# A minibinder for a Pseudomonas FtsK gamma domain-containing protein

Our target was an FtsK gamma domain-containing protein from Pseudomonas.

Target sequence: MSIEKCREEFERTNGRDHRRQPPKGTNYIDPMAQADWESFKKGWDQCREALEQSTVSPEVQAMLSFFEAGEAEEIRMAEAFVRESERCSISALQRKFKIGYNRACRLMDRLVALKVVSPIDTEGRRTVLPEQVKP

Starting binder: SSRFARIARRFLRRLLAANKATGTIVEVDDKNRTLIANIRKPNGNLSVLTIRDAKKSKLPLGSFEVDKSGNSVTAVEEIDQEPLEFTATLKKQ

A model of the two together, with the target as the first chain:
């Protein structure tokens, strides 16, 4: 189940205000809704992890890894691209990789999680972060 | 060839490269907007990949589904402004 489906289920069963903060829309405006979401997602993550360990056959995992390898390669190329070009916008990713908006957003989220690109600031800006060097 | 076939072939090449796999296209049907390829991974595993337009797919963009039998995985993505559905099916040797 995707994170998007997880959020849909949360909002179906949670009775709070689900309006989200602009511009990213990742957080709820209501702090009680945000706290409820974080608890719900934590439980969903733990359940998904347990199910992945117990229910996915090696054959299914091999097929899933086929698509995952494609995404992993895209992430590596995106890191090189943003560092070389100094461009880290969603539209730059869409043009470079010829991908849709939603996939480009996921790709950007992965670059932020990997500390390649900064989180978006209050003025809607992103910056390319310095490359981390292993000691 | 059609725009569908060009986009499908380009994405297939990316997917093969990422997996260090080889592929043989066994069918291109421009009328029905379908491409079928046999895929061989380095470990000898064989799969069939079907790419078709996703206009009638019930899956949201960016999602995937494992079928009930566990024999296939379907993913839907927008590639070069085309919504495409990708189904990988395990092929017995």
């Amino acid at each position: 189940m995707s994170i998007e489906k997880c959020r849909e289920e949360f909002e179906r069963t949670n009775g709070r205000d689900h309006r989200r903060q602009p511009p990213k829309g990742t957080n709820y405006i209501d702090p009680m809704a945000q706290a409820d979401w974080e608890s719900f997602k934590k439980g969903w993550d733990q359940c998904r992890e347990a199910l992945e360990q117990s229910t996915v056959s090696p054959e299914v995992q091999a097929m899933l890894s086929f698509f995952e390898a494609g995404e992993a390669e895209e992430i590596r190329m995106a890191e090189a691209f943003v560092r070389e070009s100094e461009r880290c916008s969603i539209s730059a990713l869409q043009r470079k990789f010829k991908i849709g908006y939603n996939r480009a957003c996921r790709l950007m989220d992965r670059l932020v999680a990997l500390k390649v690109v900064s989180p978006i600031d209050t003025e809607g800006r992103r910056t390319v972060l310095p490359e981390q060097v292993k000691p | 060839s059609s725009r569908f076939a060009r986009i499908a072939r380009r994405f297939l090449r990316r997917l093969l490269a990422a997996n260090k796999a080889t592929g043989t296209i066994v069918e291109v049907d421009d009328k029905n907007r379908t491409l079928i390829a046999n895929i061989r991974k380095p470990n000898g595993n064989l799969s069939v990949l079907t790419i078709r337009d996703a206009k009638k797919s019930k899956l949201p963009l960016g999602s995937f589904e494992v079928d009930k039998s566990g024999n296939s995985v379907t993913a839907v993505e927008e590639i070069d402004q085309e919504p495409l559905e990708f189904t990988a099916t395990l092929k017995k040797q």

All structures and effects described here were predicted by computer, not measured, and real binding may differ.

## The target's arginines and phenylalanines

The first trial gave the binder glutamate in place of Arg10 and glutamine in place of Glu77. In this variant, predicted recognition of the target was far poorer than in the starting design, which remained the current lead. Glu77, on the binder's fifth strand, had formed salt bridges with target Arg103 and Arg106, while Arg10, on its helix, had only grazed target Lys98. The variant could not be placed reliably. Losing the charge that paired with two arginines was a plausible cause, though the edits were not separated.

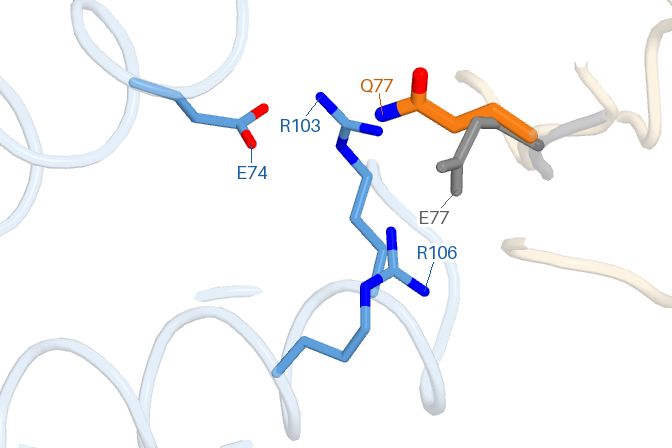
Glutamine in place of Glu77, laid onto the earlier pose near target Glu74, Arg103 and Arg106, with the old side chain gray, the new one orange and target residues blue. Here and below, any dashes link polar atoms that lie close in one sampled model; the text follows the consensus of the predictions, so the two can differ.

Next came asparagine in place of Lys41, isoleucine in place of Ala75 and leucine in place of Ala88. The computed verdict was strongly beneficial, and all three were carried forward in the current lead. On the binder's sixth strand, Ala88 had reached only target Phe67, whereas leucine also reached Met63 and Phe66. Binder Ile75 settled against Phe67, where alanine had made no lasting contact, and position 41 stayed peripheral. A few contacts elsewhere dropped away, but the larger side chains probably filled space over this hydrophobic patch.

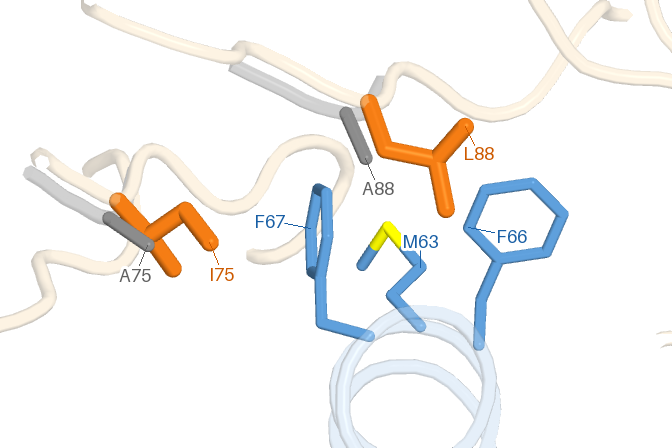
Leucine in place of Ala88 and isoleucine in place of Ala75, with target Met63, Phe66 and Phe67.

Engineered into the current lead, glutamate in place of Arg14 and leucine in place of Val73 roughly preserved predicted binding, and neither was kept. Binder Arg14 had made a salt bridge with target Glu74 and a hydrogen bond to the backbone of target Phe97. Glutamate gave up both and set acid beside acid. Meanwhile, leucine extended the packing at position 73 from target Met63 to Leu64 and Phe67, so a gain may have offset a loss.

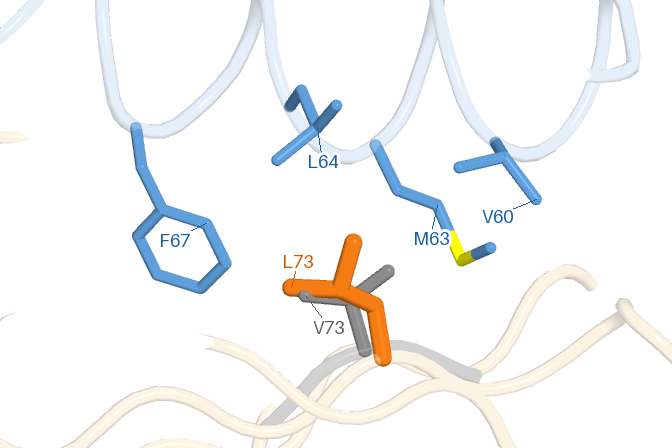
Leucine in place of Val73, with target Val60, Met63, Leu64 and Phe67.

## Along the binder's fifth strand

When the binder took on isoleucine in place of Ala18, phenylalanine in place of Ile39 and arginine in place of Glu78, its expected engagement was severely impaired. In the current lead, Ala18 had rested against target Ala69 and Ile39 against target Phe66, while Glu78 shared a backbone hydrogen bond with target Gly100. Three larger side chains may have crowded the interface, but there was no trustworthy pose to confirm it.

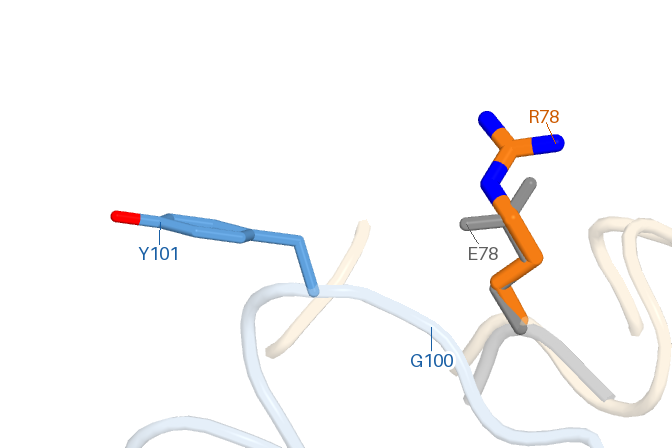
Arginine in place of Glu78, laid onto the earlier pose beside target Gly100 and Tyr101.

In the variant with alanine in place of Leu61, leucine in place of Asn71 and isoleucine in place of Glu77, modelled recognition was much poorer than in the current lead. Binder loop positions 61 and 71 had little contact before or after. Ile77 still lay against target Arg103, but both salt bridges were gone. The binder shifted, and its Arg14 lost the hydrogen bond to target Phe97. Packing against an arginine seemed a poor substitute for matching its charge.

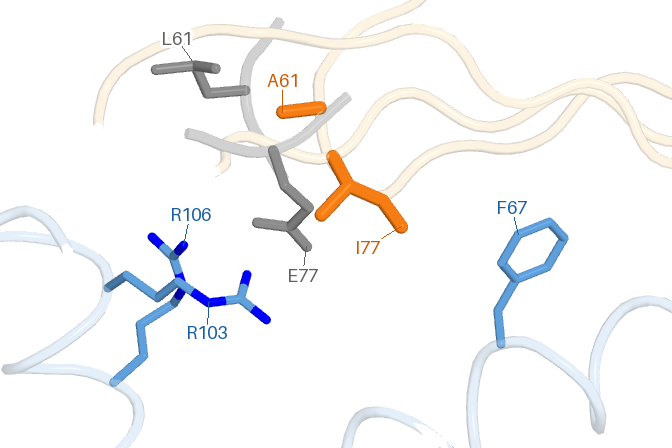
Isoleucine in place of Glu77 and alanine in place of Leu61, with target Phe67, Arg103 and Arg106.

For lysine in place of Ser72, arginine in place of Glu77 and proline in place of Leu90, the predicted verdict was heavily detrimental. Binder Arg77 traded the target's arginines for a salt bridge with its Glu71 and packing against its Phe67. The pose moved, breaking the hydrogen bonds to target Phe97 and Gly100, so the new charge pair came alongside real losses in contact. Proline, generally a poor fit in a strand, kept the contact with target Met63 but lost Glu59.

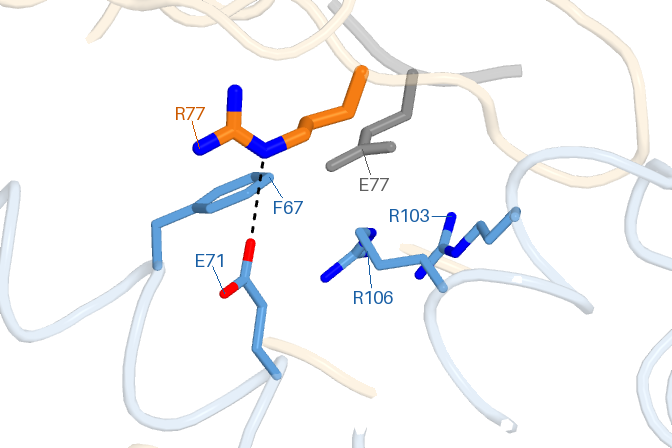
Arginine in place of Glu77, with target Phe67, Glu71, Arg103 and Arg106.

Built into the current lead, valine in place of Ala18 and isoleucine in place of Glu77 greatly loosened predicted binding. No dependable arrangement of the complex emerged. Valine added bulk where the binder's helix had met target Ala69, but removing the partner of target Arg103 and Arg106 could have been enough to explain the result.

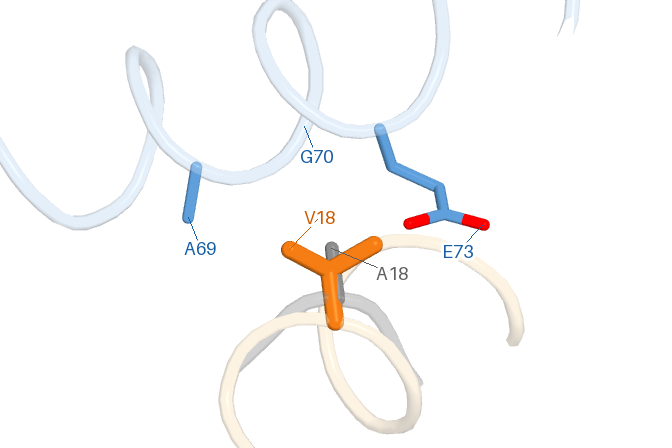
Valine in place of Ala18, laid onto the earlier pose near target Ala69, Gly70 and Glu73.

## The binder's helix and sheet

With tyrosine in place of Ala18 and tryptophan in place of Ile75, the binder's expected engagement was about preserved, and the current lead stood. The binder adopted a different pose, in which Tyr18 hydrogen-bonded to target Ser65 and lay against Ser65, Phe66 and Ala69. Its Trp75 met target Phe67, as isoleucine had. So bulk at position 18 could be accommodated, at least in this pairing, but the added contacts brought no net gain.

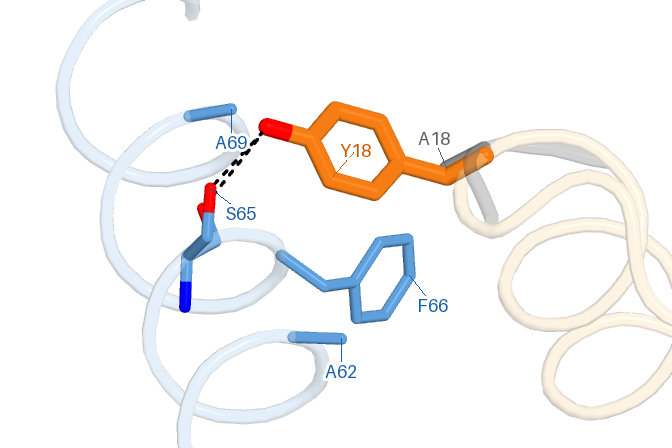
Tyrosine in place of Ala18, with the old binder laid onto the new pose by target Ala62, Ser65, Phe66 and Ala69.

In the variant carrying glutamine in place of Arg10, valine in place of Ile39 and tryptophan in place of Glu78, computed recognition fell far below that of the current lead. Glutamine removed a positive charge near target Lys98, and valine still touched target Phe66. Tryptophan kept the backbone hydrogen bond with target Gly100 but no longer packed against it. These modest changes did not readily explain so large a drop.

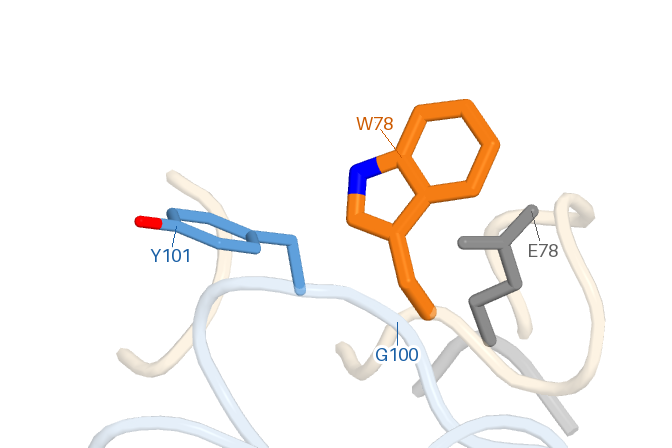
Tryptophan in place of Glu78, with target Gly100 and Tyr101.

Another trial combined phenylalanine in place of Leu49 with arginine in place of Leu90. The modelled effect was inconsequential, and neither edit was retained. In a different pose, binder position 49 switched from target Phe67 to Met63, while position 90 left Met63 and formed a salt bridge with target Glu59. One set of contacts had apparently been exchanged for another of similar worth.

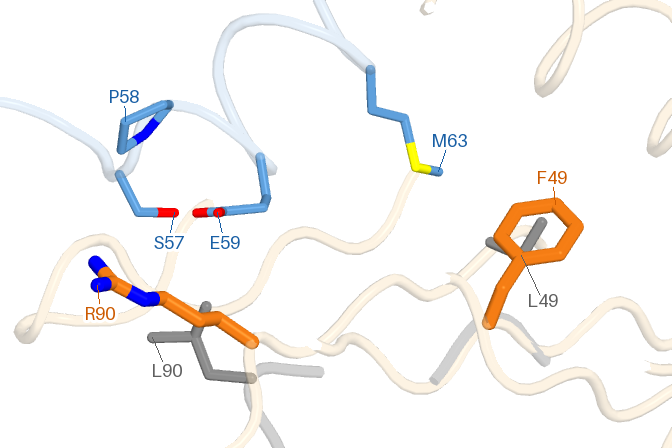
Arginine in place of Leu90 and phenylalanine in place of Leu49, with the old binder laid onto the new pose by target Ser57, Pro58, Glu59 and Met63.

Introduced together, phenylalanine in place of Leu15, isoleucine in place of Glu77 and isoleucine in place of Leu84 left predicted binding far looser than in the current lead. Leu15, on the binder's helix, had covered target Phe66 and Phe67; in the variant's altered pose, phenylalanine met Met63 and Phe66. Binder position 77 left the two target arginines for Phe67, and position 84 stayed out of steady contact. Either the lost salt bridges or the rearranged packing could have contributed.

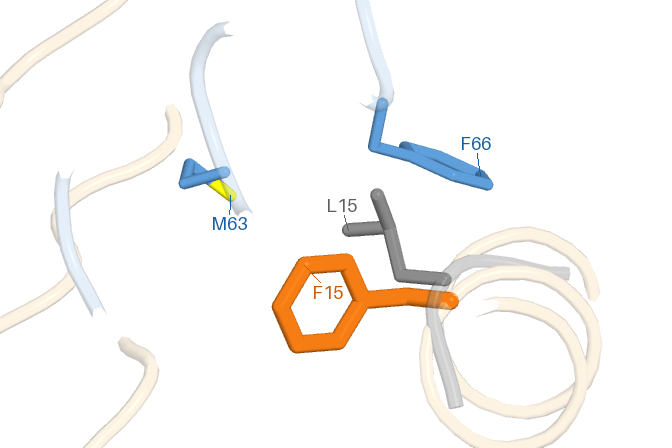
Phenylalanine in place of Leu15, with the old binder laid onto the new pose by target Met63 and Phe66.

Once the binder took on leucine in place of Phe11, glutamine in place of Leu15 and glutamate in place of Leu49, its expected engagement was badly impaired. Position 11 had been marginal, but both original leucines had pressed against target Phe67. Gln15 retained only target Phe66, and Glu49 scarcely reached Phe67. The binder slid, losing its hydrogen bonds to target Phe97 and Gly100. Polar groups probably suited this patch poorly, since its rings offer little to replace the water they shed.

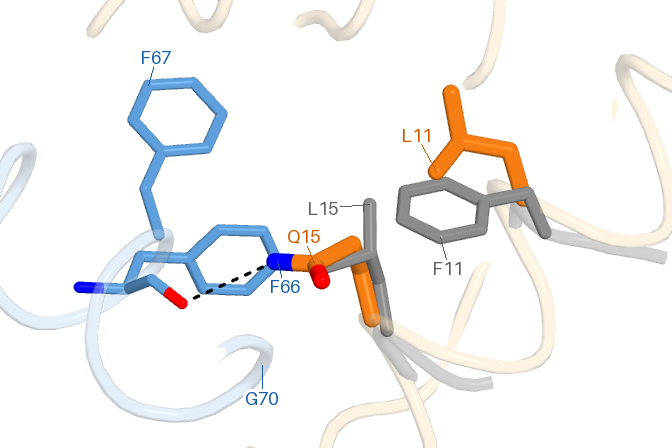
Glutamine in place of Leu15 and leucine in place of Phe11, with the old binder laid onto the new pose by target Phe66, Phe67 and Gly70.

## Around target Arg103 and the hydrophobic patch

In the variant with lysine in place of Pro42 and isoleucine in place of Glu77, predicted recognition was far poorer than in the current lead, and the binder's placement was uncertain. Its Pro42 had made no consistent target contact, which pointed toward the salt bridges of Glu77 as the important loss. Still, replacing a proline could also have changed the binder's loop.

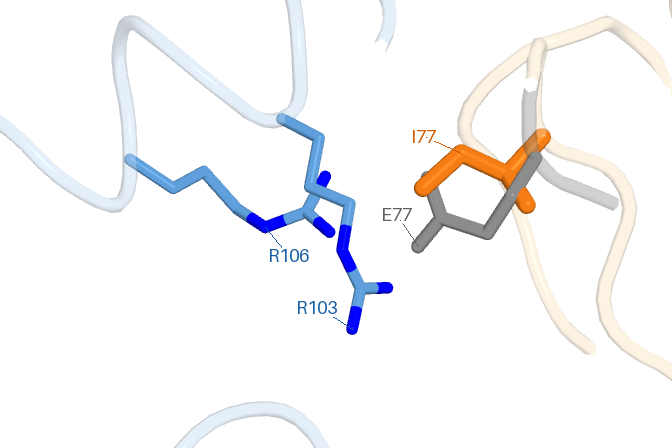
Isoleucine in place of Glu77, laid onto the earlier pose beside target Arg103 and Arg106.

Then came lysine in place of Ser72 and arginine in place of Glu77, this time with binder Leu90 intact. The computed verdict was strongly detrimental, with no convincing pose, so this pair did not need the earlier proline to do harm. Ser72 had only brushed target Met63. The likelier trouble was a positive charge facing target Arg103 and Arg106.

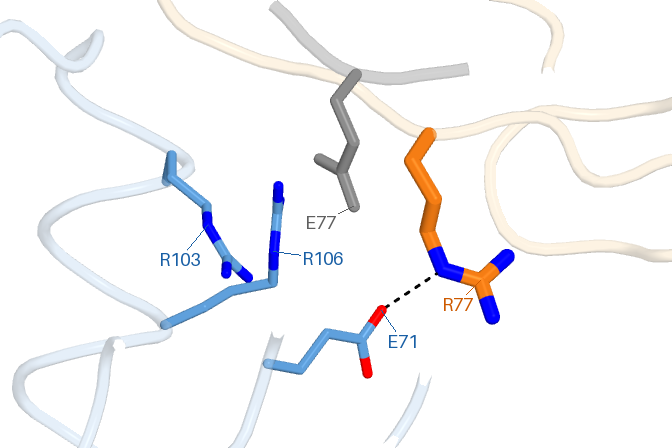
Arginine in place of Glu77, with target Glu71, Arg103 and Arg106.

Engineered into the current lead, arginine in place of Leu15, valine in place of Ala18 and arginine in place of Glu77 sharply loosened modelled binding. The complex was too uncertain for its contacts to be read. Judging from the old ones, the edits put a charge against target Phe66 and Phe67, added bulk by its Ala69 and reversed the charge facing its arginines.

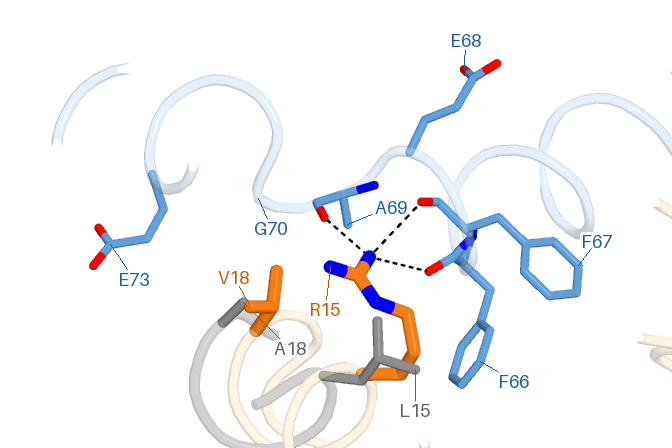
Arginine in place of Leu15 and valine in place of Ala18, with target Phe66, Phe67, Glu68, Ala69, Gly70 and Glu73.

When the binder took on aspartate in place of Arg10 and threonine in place of Phe64, its expected engagement was enhanced, and both edits joined the current lead. Arg10 had sat near the like charge of target Lys98. Aspartate made no stable contact and may have eased that repulsion, although binder Arg6 now approached Lys98. Threonine largely gave up the packing against target Leu64, while binder Val73 gained contact with target Phe67. The contacts explained the gain only partly, and neither edit could be credited alone.

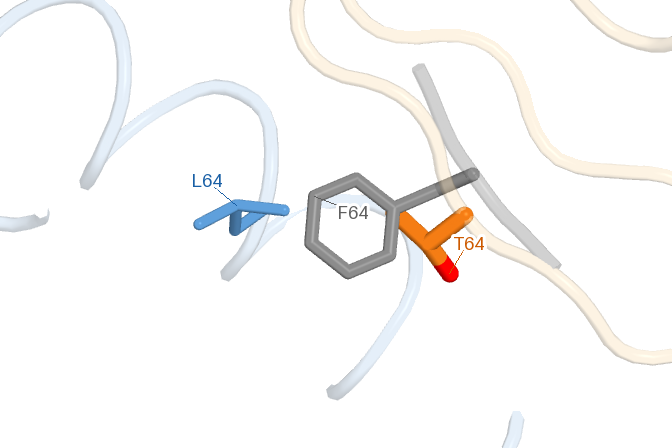
Threonine in place of binder Phe64, with target Leu64.

In the variant with methionine in place of Asn19, tyrosine in place of Glu77 and valine in place of Leu88, predicted recognition was far poorer than in the current lead. Methionine lost asparagine's hydrogen bond to the backbone of target Phe66, and valine kept target Met63 but neither phenylalanine. Tyrosine hydrogen-bonded to target Arg103 without replacing the salt bridges. The binder shifted, and its Arg14 let go of target Glu74 and Phe97. Several losses probably added up.

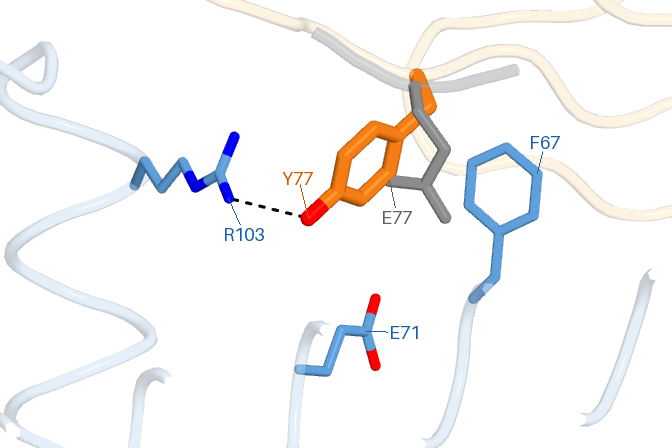
Tyrosine in place of Glu77, with the old binder laid onto the new pose by target Phe67, Glu71 and Arg103.

## The whole interface

The best design overall, predicted to be far better than the start, carried aspartate in place of Arg10, asparagine in place of Lys41, threonine in place of Phe64, isoleucine in place of Ala75 and leucine in place of Ala88.

Final binder: SSRFARIARDFLRRLLAANKATGTIVEVDDKNRTLIANIRNPNGNLSVLTIRDAKKSKLPLGSTEVDKSGNSVTIVEEIDQEPLEFTLTLKKQ

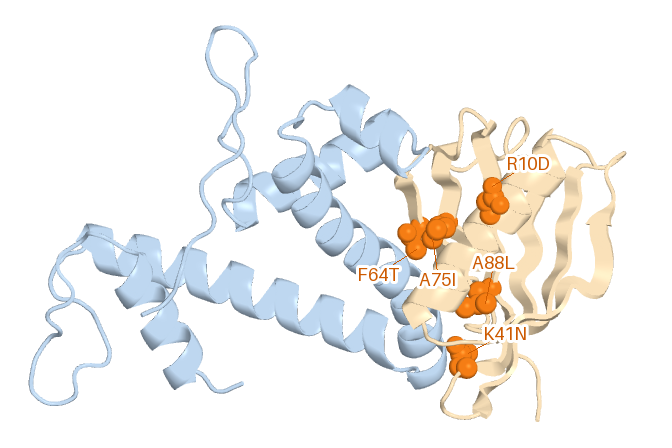
The final complex, with the target pale blue, the binder pale orange and the side chains that differ from the start as orange spheres.

So what did this target want? The predictions favored hydrophobic cover for its Met63, Phe66 and Phe67, supplied by binder Leu15, Ile39, Leu49, Val73, Ile75, Phe86, Leu88 and Leu90. The largest gain included bigger aliphatic side chains at positions 75 and 88.

They also favored glutamate at binder position 77, facing target Arg103 and Arg106. Every variant that replaced it fared far worse, though each carried other edits too. The best design also kept hydrogen bonds to the target's backbone, from the side chains of binder Arg14 and Asn19 to Phe97 and Phe66, and from the backbone of binder Glu78 and Asp80 to Gly100 and Lys98.

The predictions argued against a neutral or positive residue at binder position 77 and, less firmly, against polar residues at 15 and 49 or changing 39 and 78 together. Extra contacts were no guarantee of improvement, particularly when they came with a change of pose.